Student: The target is the archaeal thiamine biosynthesis protein ThiS: MVLVRRIGSQESQKYELSEGARIIDLLEKTEFNTETVVVRQNGKIVPEEEQLEDGDELELIPVVSGG

The starting nanobody, numbered sequentially along its chain, is: QVQLQESGGGLVQPGGSLRLSCTASESLDLLILVGWYRQISGKERELVARIITVFGRIDYSDSVKGRFTITRDNTKNTVYLQMNSLKRGDTAVYYCNALSVEDDEYDWIWGQGTQVTVSS

Predicted starting complex, target first:
């Protein structure tokens, strides 16, 4: 299980993991994708190919400027 | 606070080339991304090109792919936009921008903009 939230948000979502799941696999369950967010995994910015571990805390950082 | 300074804009004929520079006041490695947006008169700012600095992914908008190249020189804290095969539709104010993250806050940082005019 991992926790996911948008940076600056108080709300977190819990997601169950399959073995070998990666960040890109998690993003497919969300409204976000690699074009709209960058992921911070346990405080470290990582590429979407990074594997998830049980207990991970993920933060979604928007990378599309609204101006 | 990181500051961005653009240079290199100007007037060029269709088919010509220009290189824009953007120098950051701190190391580019302190930023999540650095890149270029442009604002064509009467339109919203749009992405041109960006580098995700931590792992080096480069994204280009479809309208510039194959004509523009973004590069960086970490020793000079500078990002470049090489613009080739310029078209009249590339006329815009070009902005360097960056994204920084501190704790639970993220900040977009913008340069002042540099005018690129493609005209004969």
């Amino acid at each position: 299980m991992v926790l996911v939230r948008r940076i600056g948000s108080q709300e977190s979502q819990k997601y169950e993991l399959s073995e070998g799941a990666r960040i890109i696999d998690l993003l497919e369950k969300t409204e976000f994708n690699t074009e709209t967010v960058v992921v911070r995994q346990n405080g470290k910015i990582v590429p979407e190919e990074e594997q998830l571990e049980d207990g991970d805390e993920l933060e979604l950082i928007p990378v599309v400027s609204g101006g | 606070q990181v500051q961005l300074q653009e240079s290199g804009g100007g007037l060029v004929q269709p088919g010509g080339s220009l290189r824009l520079s953007c120098t950051a006041s701190e190391s580019l490695d302190l930023l999540i991304l650095v890149g270029w947006y442009r604002q064509i008169s009467g339109k919203e700012r749009e992405l041109v090109a960006r580098i995700i600095t931590v792992f080096g992914r480069i994204d280009y908008s479809d309208s510039v792919k194959g004509r523009f190249t973004i590069t960086r020189d970490n020793t000079k804290n500078t990002v470049y936009l090489q613009m080739n095969s310029l078209k009249r539709g590339d006329t815009a104010v070009y902005y360097c921008n960056a994204l920084s993250v501190e704790d639970d806050e993220y900040d977009w940082i913008w340069g002042q903009g540099t005018q690129v005019t493609v005209s004969s």

Tutor: All structures and binding effects here are model predictions, and experiments might show something different.

Student: Would T53I likely compromise the binder's hold on the target?

Tutor: Unlikely; the predicted hold stays about the same. Neither threonine nor isoleucine at this CDR2 position makes steady target contact, though some packing shifts elsewhere. The starting design remains the template, meaning the best so far, on which each new design is built.

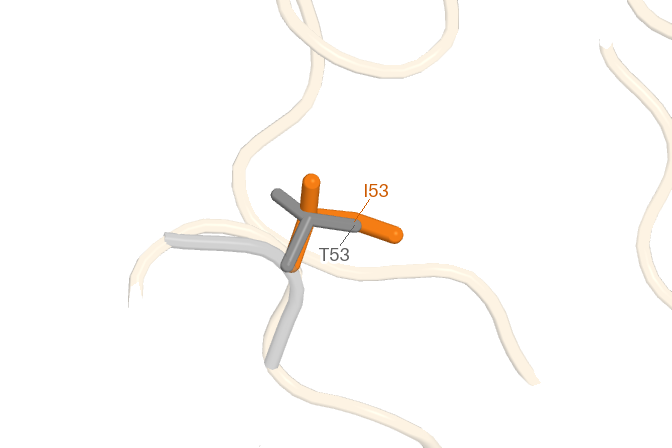
T53I, with the old side chain gray and the new one orange; target residues, blue in close-ups, are too distant to appear here. The close-ups each come from a single predicted structure, whose polar contacts are dashed; the text follows the consensus of the predictions, so the two can differ.

Student: Does the E105D variant lose affinity?

Tutor: No, predicted affinity is preserved. This CDR3 residue only grazes the target's Ile7, and the shorter aspartate does likewise with the same charge.

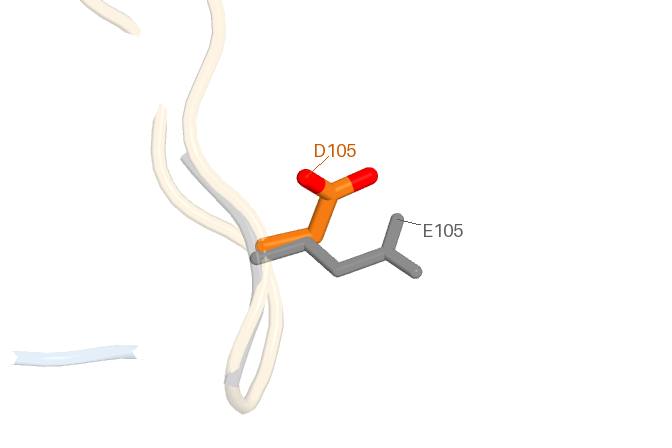
E105D, with no target residue near enough to draw.

Student: Does R57E strengthen binding?

Tutor: No, predicted binding gets far weaker. Arg57 in CDR2 forms a salt bridge with the target's Glu48 and a hydrogen bond to its Thr34 backbone. The variant cannot be placed reliably, plausibly because glutamate cannot donate that bond and would repel Glu48.

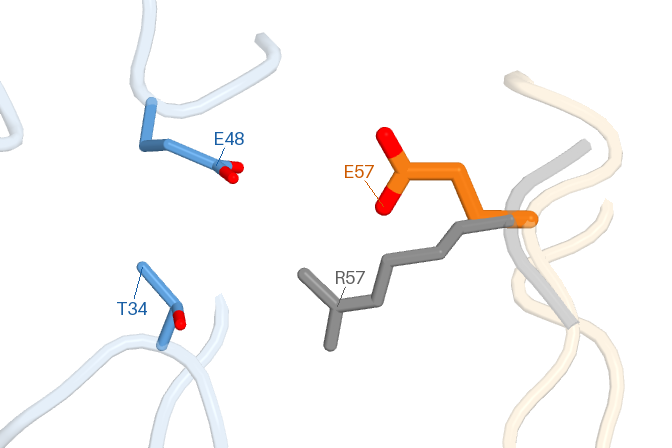
R57E laid onto the template's pose, with target Thr34 and Glu48.

Student: Does L99F leave binding unchanged?

Tutor: No, computed binding goes down. Leu99 in CDR3 lightly brushes the target's Ile61, Pro62 and Val63. With phenylalanine, no dependable binding arrangement emerges, so there may be too little room for a rigid ring.

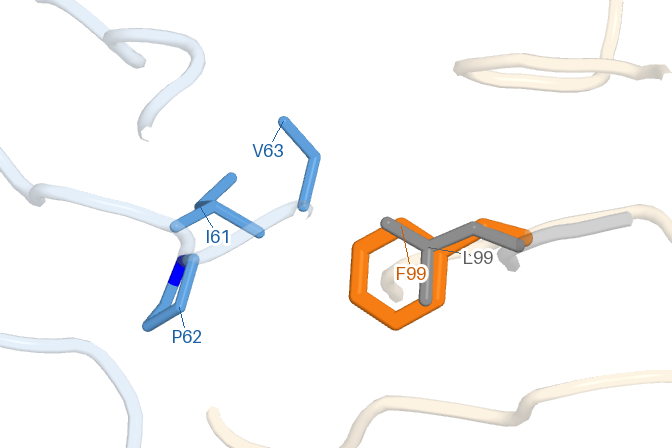
L99F beside target Ile61, Pro62 and Val63.

Student: Would I32L/V54I compromise the hold?

Tutor: Unlikely; the modelled hold is about the same. In CDR1, Ile32 rests against the target's Ile45, and leucine also reaches its Val38 and Ile61. In CDR2, position 54 meets Ile45 either way. The added contacts bring no clear benefit, so the template stays.

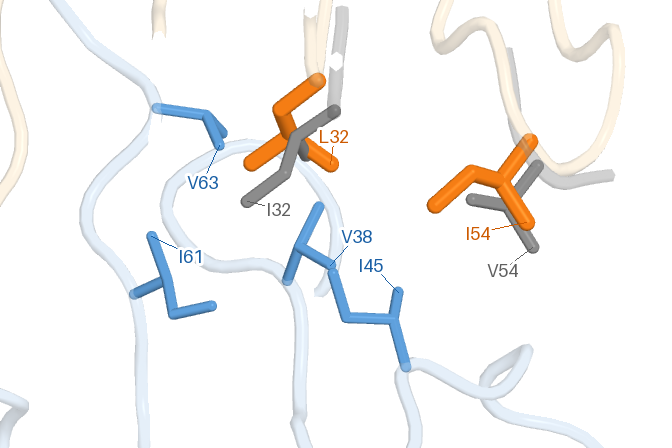
I32L/V54I with target Val38, Ile45, Ile61 and Val63.

Student: Does the F55V variant lose affinity?

Tutor: Yes, predicted affinity is lost. Phe55 in CDR2 lies against the target's Val46 and Pro47. Valine keeps those partners but, being smaller, probably covers them less fully. The binder's Tyr37 also loses its hydrogen bond to the target's Ser65 backbone.

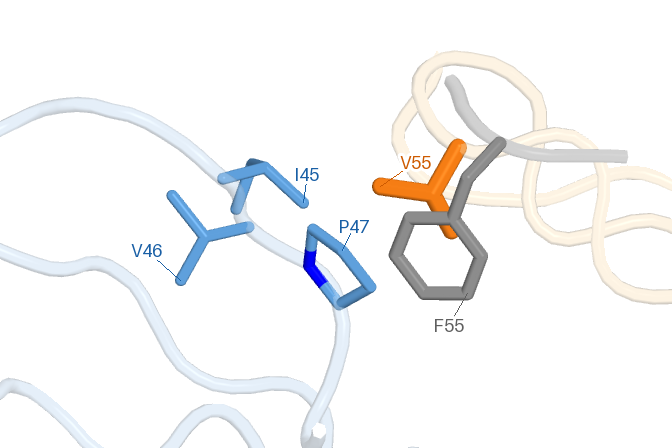
F55V with target Ile45, Val46 and Pro47.

Student: Does L33F/W108Q strengthen the hold?

Tutor: No, modelled binding gets weaker. In CDR1, Phe33 keeps leucine's contact with target Val63 and adds Val38. In CDR3, Gln108 trades tryptophan's packing against target Val63, Val64 and Ser65 for hydrogen bonds to the Pro62 and Val64 backbone. Despite gains elsewhere, the binder's Tyr37 and Arg50 lose their bonds to the target backbone. Either mutation could be responsible.

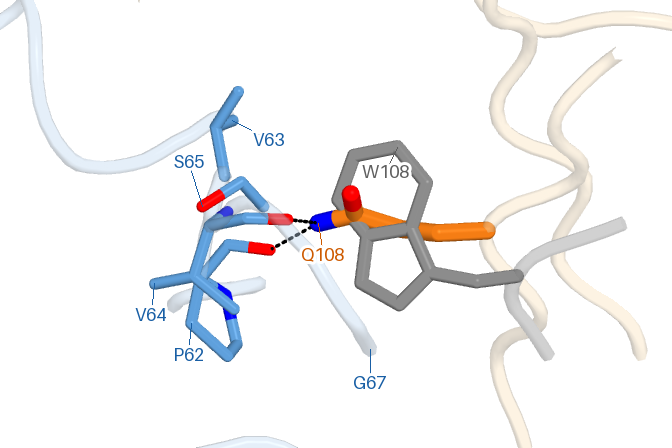
W108Q with target Pro62, Val63, Val64, Ser65 and Gly67.

Student: Does I52W/L99Q/Y106F leave binding unchanged?

Tutor: No, predicted binding falls sharply. In the template, Ile52 sits against target Val38, Leu99 skims target Ile61 through Val63, and Tyr106 covers target Ile7 and Pro62. The variant has no trustworthy placement. Bulk at 52 or polarity at 99 could be the trouble, but the three effects cannot be separated.

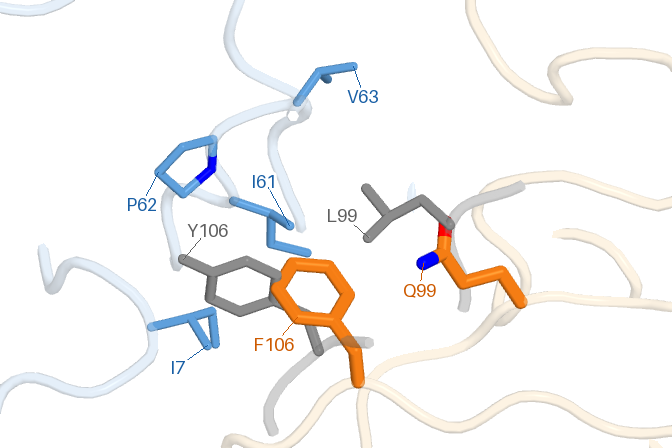
Y106F and L99Q with target Ile7, Ile61, Pro62 and Val63.

Student: Would L30A loosen the hold?

Tutor: Unlikely; it is expected to stay about the same. Neither leucine nor alanine at this CDR1 position steadily touches the target, so trimming it seems to cost little.

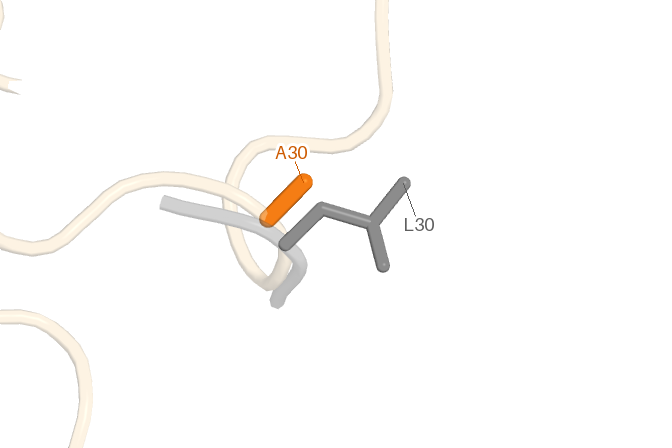
L30A, with no target residue within drawing range.

Student: Does the I32W variant lose affinity?

Tutor: Yes, a large loss is predicted. The binder's Ile32 nestles against target Ile45, whereas tryptophan leaves no convincing complex. Since leucine is tolerated, the likely problem is the indole ring's size.

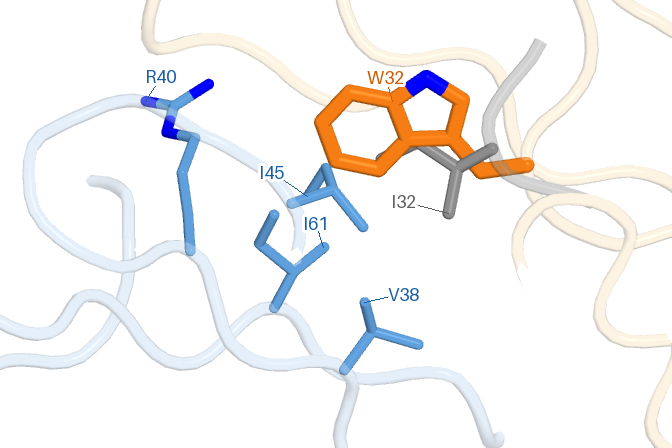
I32W with target Val38, Arg40, Ile45 and Ile61.

Student: Does R50M strengthen binding?

Tutor: No, computed binding gets far weaker. Arg50 in CDR2 hydrogen-bonds to the backbone of target Glu35 and Val63, and leans on Val63 too. Methionine offers no hydrogen-bond donor, which may be why the variant finds no reliable position.

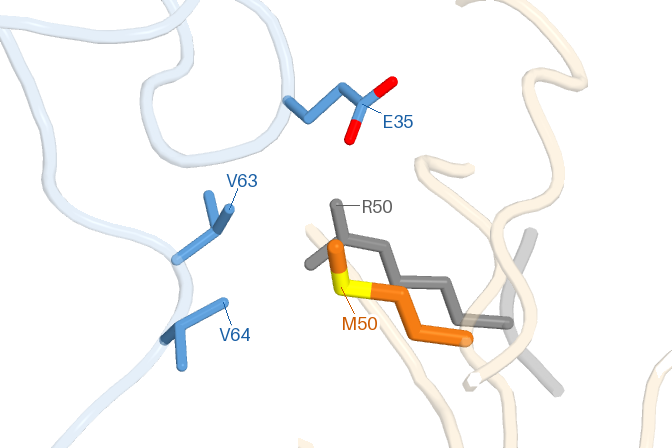
R50M with target Glu35, Val63 and Val64.

Student: Does R50H/F55L/E105R leave binding unchanged?

Tutor: Yes, predicted binding is essentially unchanged. The binder's His50 still meets target Val63 but lacks arginine's hydrogen bonds. Its Leu55 keeps target Val46 and Pro47 and adds Ile45, while its Arg105 loses the faint touch on target Ile7. Those hydrogen bonds are therefore dispensable in this combination. Perhaps polar histidine suits the site better than methionine, or the other mutations compensate. The template is still the starting design.

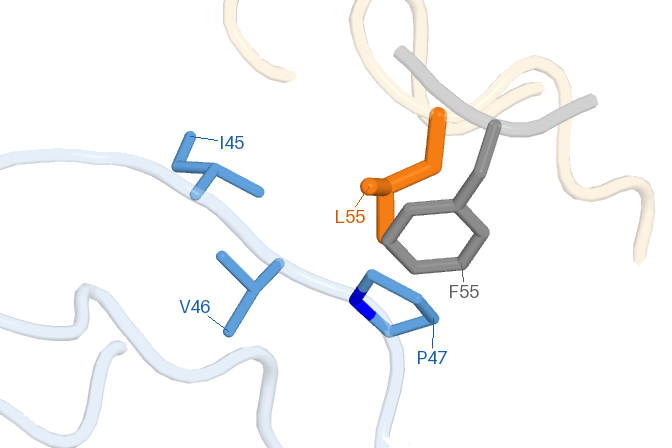
F55L with target Ile45, Val46 and Pro47.

Student: Would E105S/W108Q compromise the hold?

Tutor: Unlikely; the hold is predicted to tighten, and this becomes the template. Binder position 105 still just grazes target Ile7. Gln108 gives up tryptophan's broad packing, keeping target Val64 and bonding to the Pro62 backbone. The binder's Tyr37 and Arg50 move their hydrogen bonds to the Val64 backbone, whereas with L33F/W108Q they simply lose them. That may explain the difference, although glutamine is never tested alone.

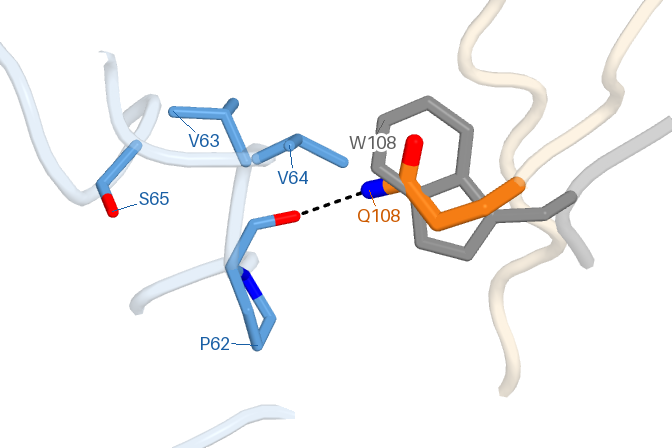
W108Q with target Pro62, Val63, Val64 and Ser65.

Student: Does the V54Y/F55I/D103A variant lose affinity?

Tutor: Yes, computed affinity drops below the new template's. The binder's Tyr54 keeps target Ile45, and its Ile55 adds Ile45 to Val46 and Pro47. Its Ala103 retains the hydrogen bond to target Arg40, which uses the binder's backbone. With these contacts preserved and others gained, the loss has no obvious explanation.

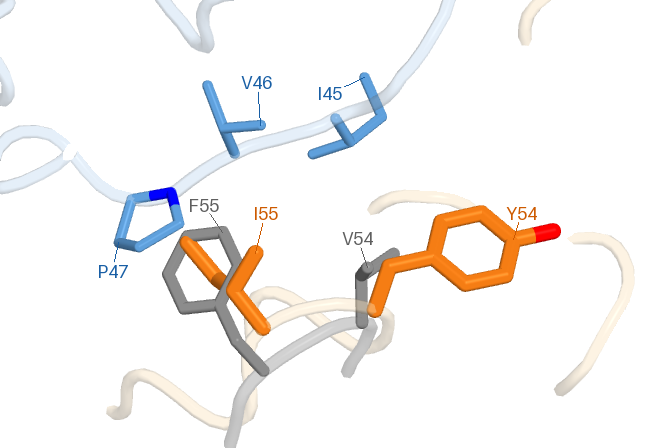
F55I and V54Y with target Ile45, Val46 and Pro47.

Student: Does F55Y/S100D/V101L strengthen the hold?

Tutor: No, predicted binding gets weaker. The binder's Tyr55 keeps phenylalanine's partners and adds target Ile45, while position 100 still makes no steady contact. Val101 in CDR3 rests on target Ile61, but leucine there only brushes Ile45. The binder's Leu99 also leaves Ile61, its Ile32 leaves Ile45, and its Tyr106 replaces Asp103 in bonding to target Arg40. Loosened hydrophobic packing is a plausible cause, though no single mutation can be blamed.

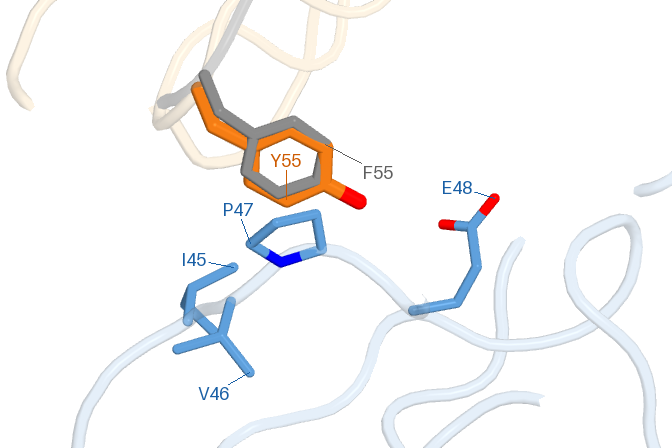
F55Y with target Ile45, Val46, Pro47 and Glu48.

Student: Does I32V/T53I/Y106F leave binding unchanged?

Tutor: No, modelled binding goes up, and all three mutations join the template. The binder's Val32 still meets target Ile45, its Ile53 has no steady contact, and its Phe106 covers target Ile7, Ile61 and Pro62 as tyrosine does. The backbone of binder Glu102 gains a hydrogen bond to target Arg40. Dropping a hydroxyl beside nonpolar residues may help, but the credit belongs to the set.

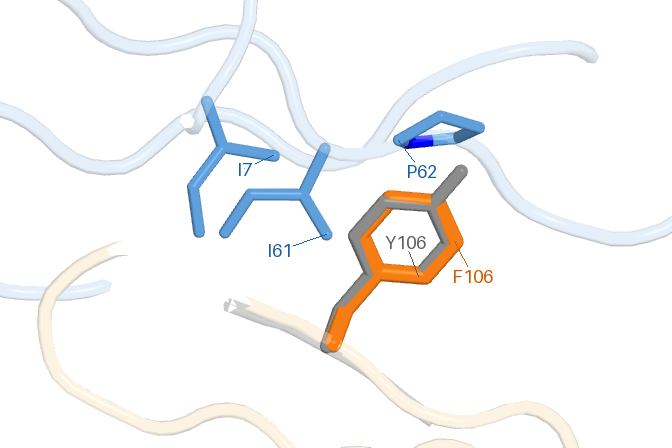
Y106F with target Ile7, Ile61 and Pro62.

Student: Would I52F compromise the hold?

Tutor: Unlikely; a tighter hold is predicted, making this the template. By now the binder's Ile52 has no steady target contact, and phenylalanine just reaches target Val38. The ring may fill a little spare space, though so light a touch hardly explains the gain.

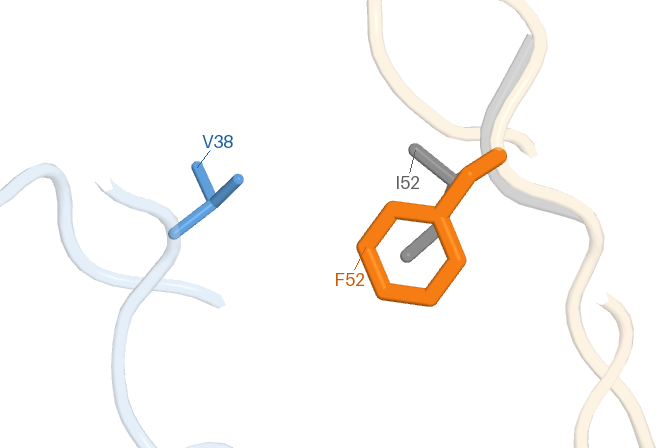
I52F with target Val38.

Student: Does the V54F/N97K/D103N variant lose affinity?

Tutor: Yes, predicted affinity falls greatly. The binder's Phe54 keeps target Ile45, and its Asn103 keeps the backbone bond to target Arg40. In CDR3, Asn97 only skims target Val64, whereas lysine bonds to the Val63 backbone. Despite some new contacts, framework Tyr37 loses its bond to Val64, and framework Leu47 loses its packing and backbone bond with target Gly66. This suggests a disturbed grip on the target's tail, without singling out a mutation.

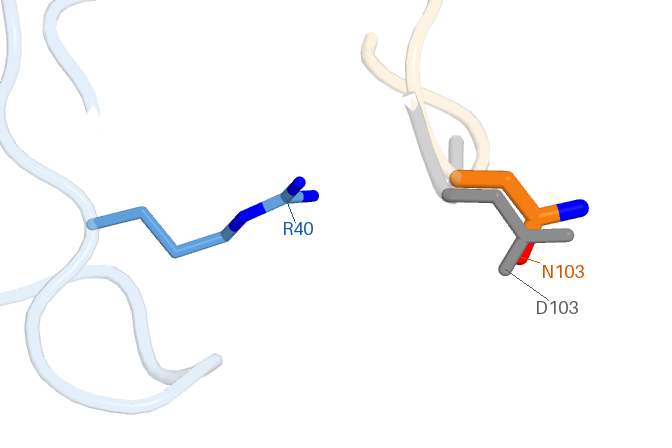
D103N with target Arg40.

Student: Which design is best overall?

Tutor: The one carrying I32V/I52F/T53I/E105S/Y106F/W108Q. It is predicted to bind far better than the start, with moderate confidence in its interface: QVQLQESGGGLVQPGGSLRLSCTASESLDLLVLVGWYRQISGKERELVARIFIVFGRIDYSDSVKGRFTITRDNTKNTVYLQMNSLKRGDTAVYYCNALSVEDDSFDQIWGQGTQVTVSS

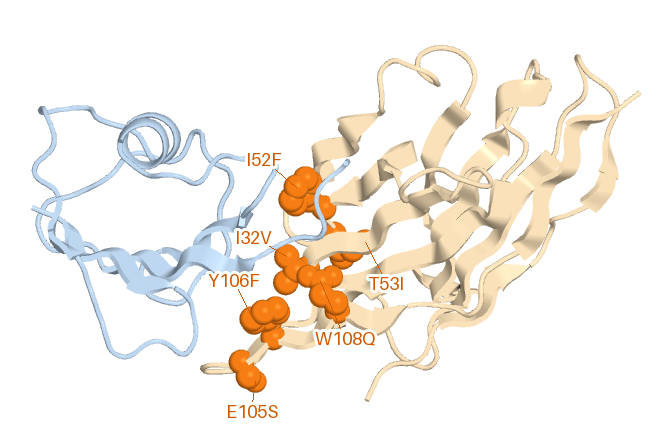
The final complex, with the target pale blue, the binder pale orange and side chains that differ from the start as orange spheres.

Student: What does this target want from a binder?

Tutor: The predictions favor hydrophobic side chains of suitable size over the target's Ile45, Val46, Pro47 and Ile61. On the binder, that means modest aliphatic residues at 32, 54, 99 and 101, and phenylalanine or perhaps leucine at 55. Phe106 extends that cover to target Ile7 and Pro62, and phenylalanine is preferred at 52, near target Val38.

Along the target's tail, from Pro62 to Gly66, they favor packing combined with hydrogen bonds to the backbone, supplied between the binder's Leu33, Tyr37, Leu47, Gln108 and Trp110. They also favor keeping Arg57 opposite target Glu48, and arginine or possibly histidine at 50. The best design retains a salt bridge from its Asp104 to target Arg5 and a backbone bond from position 103 to target Arg40.

The clearest things to avoid are glutamate at 57, methionine at 50, tryptophan at 32, phenylalanine at 99 and valine at 55. Extra contacts alone do not ensure better predicted binding, and the same mutation can appear in both a weaker and a stronger design, so each needs judging with its companions.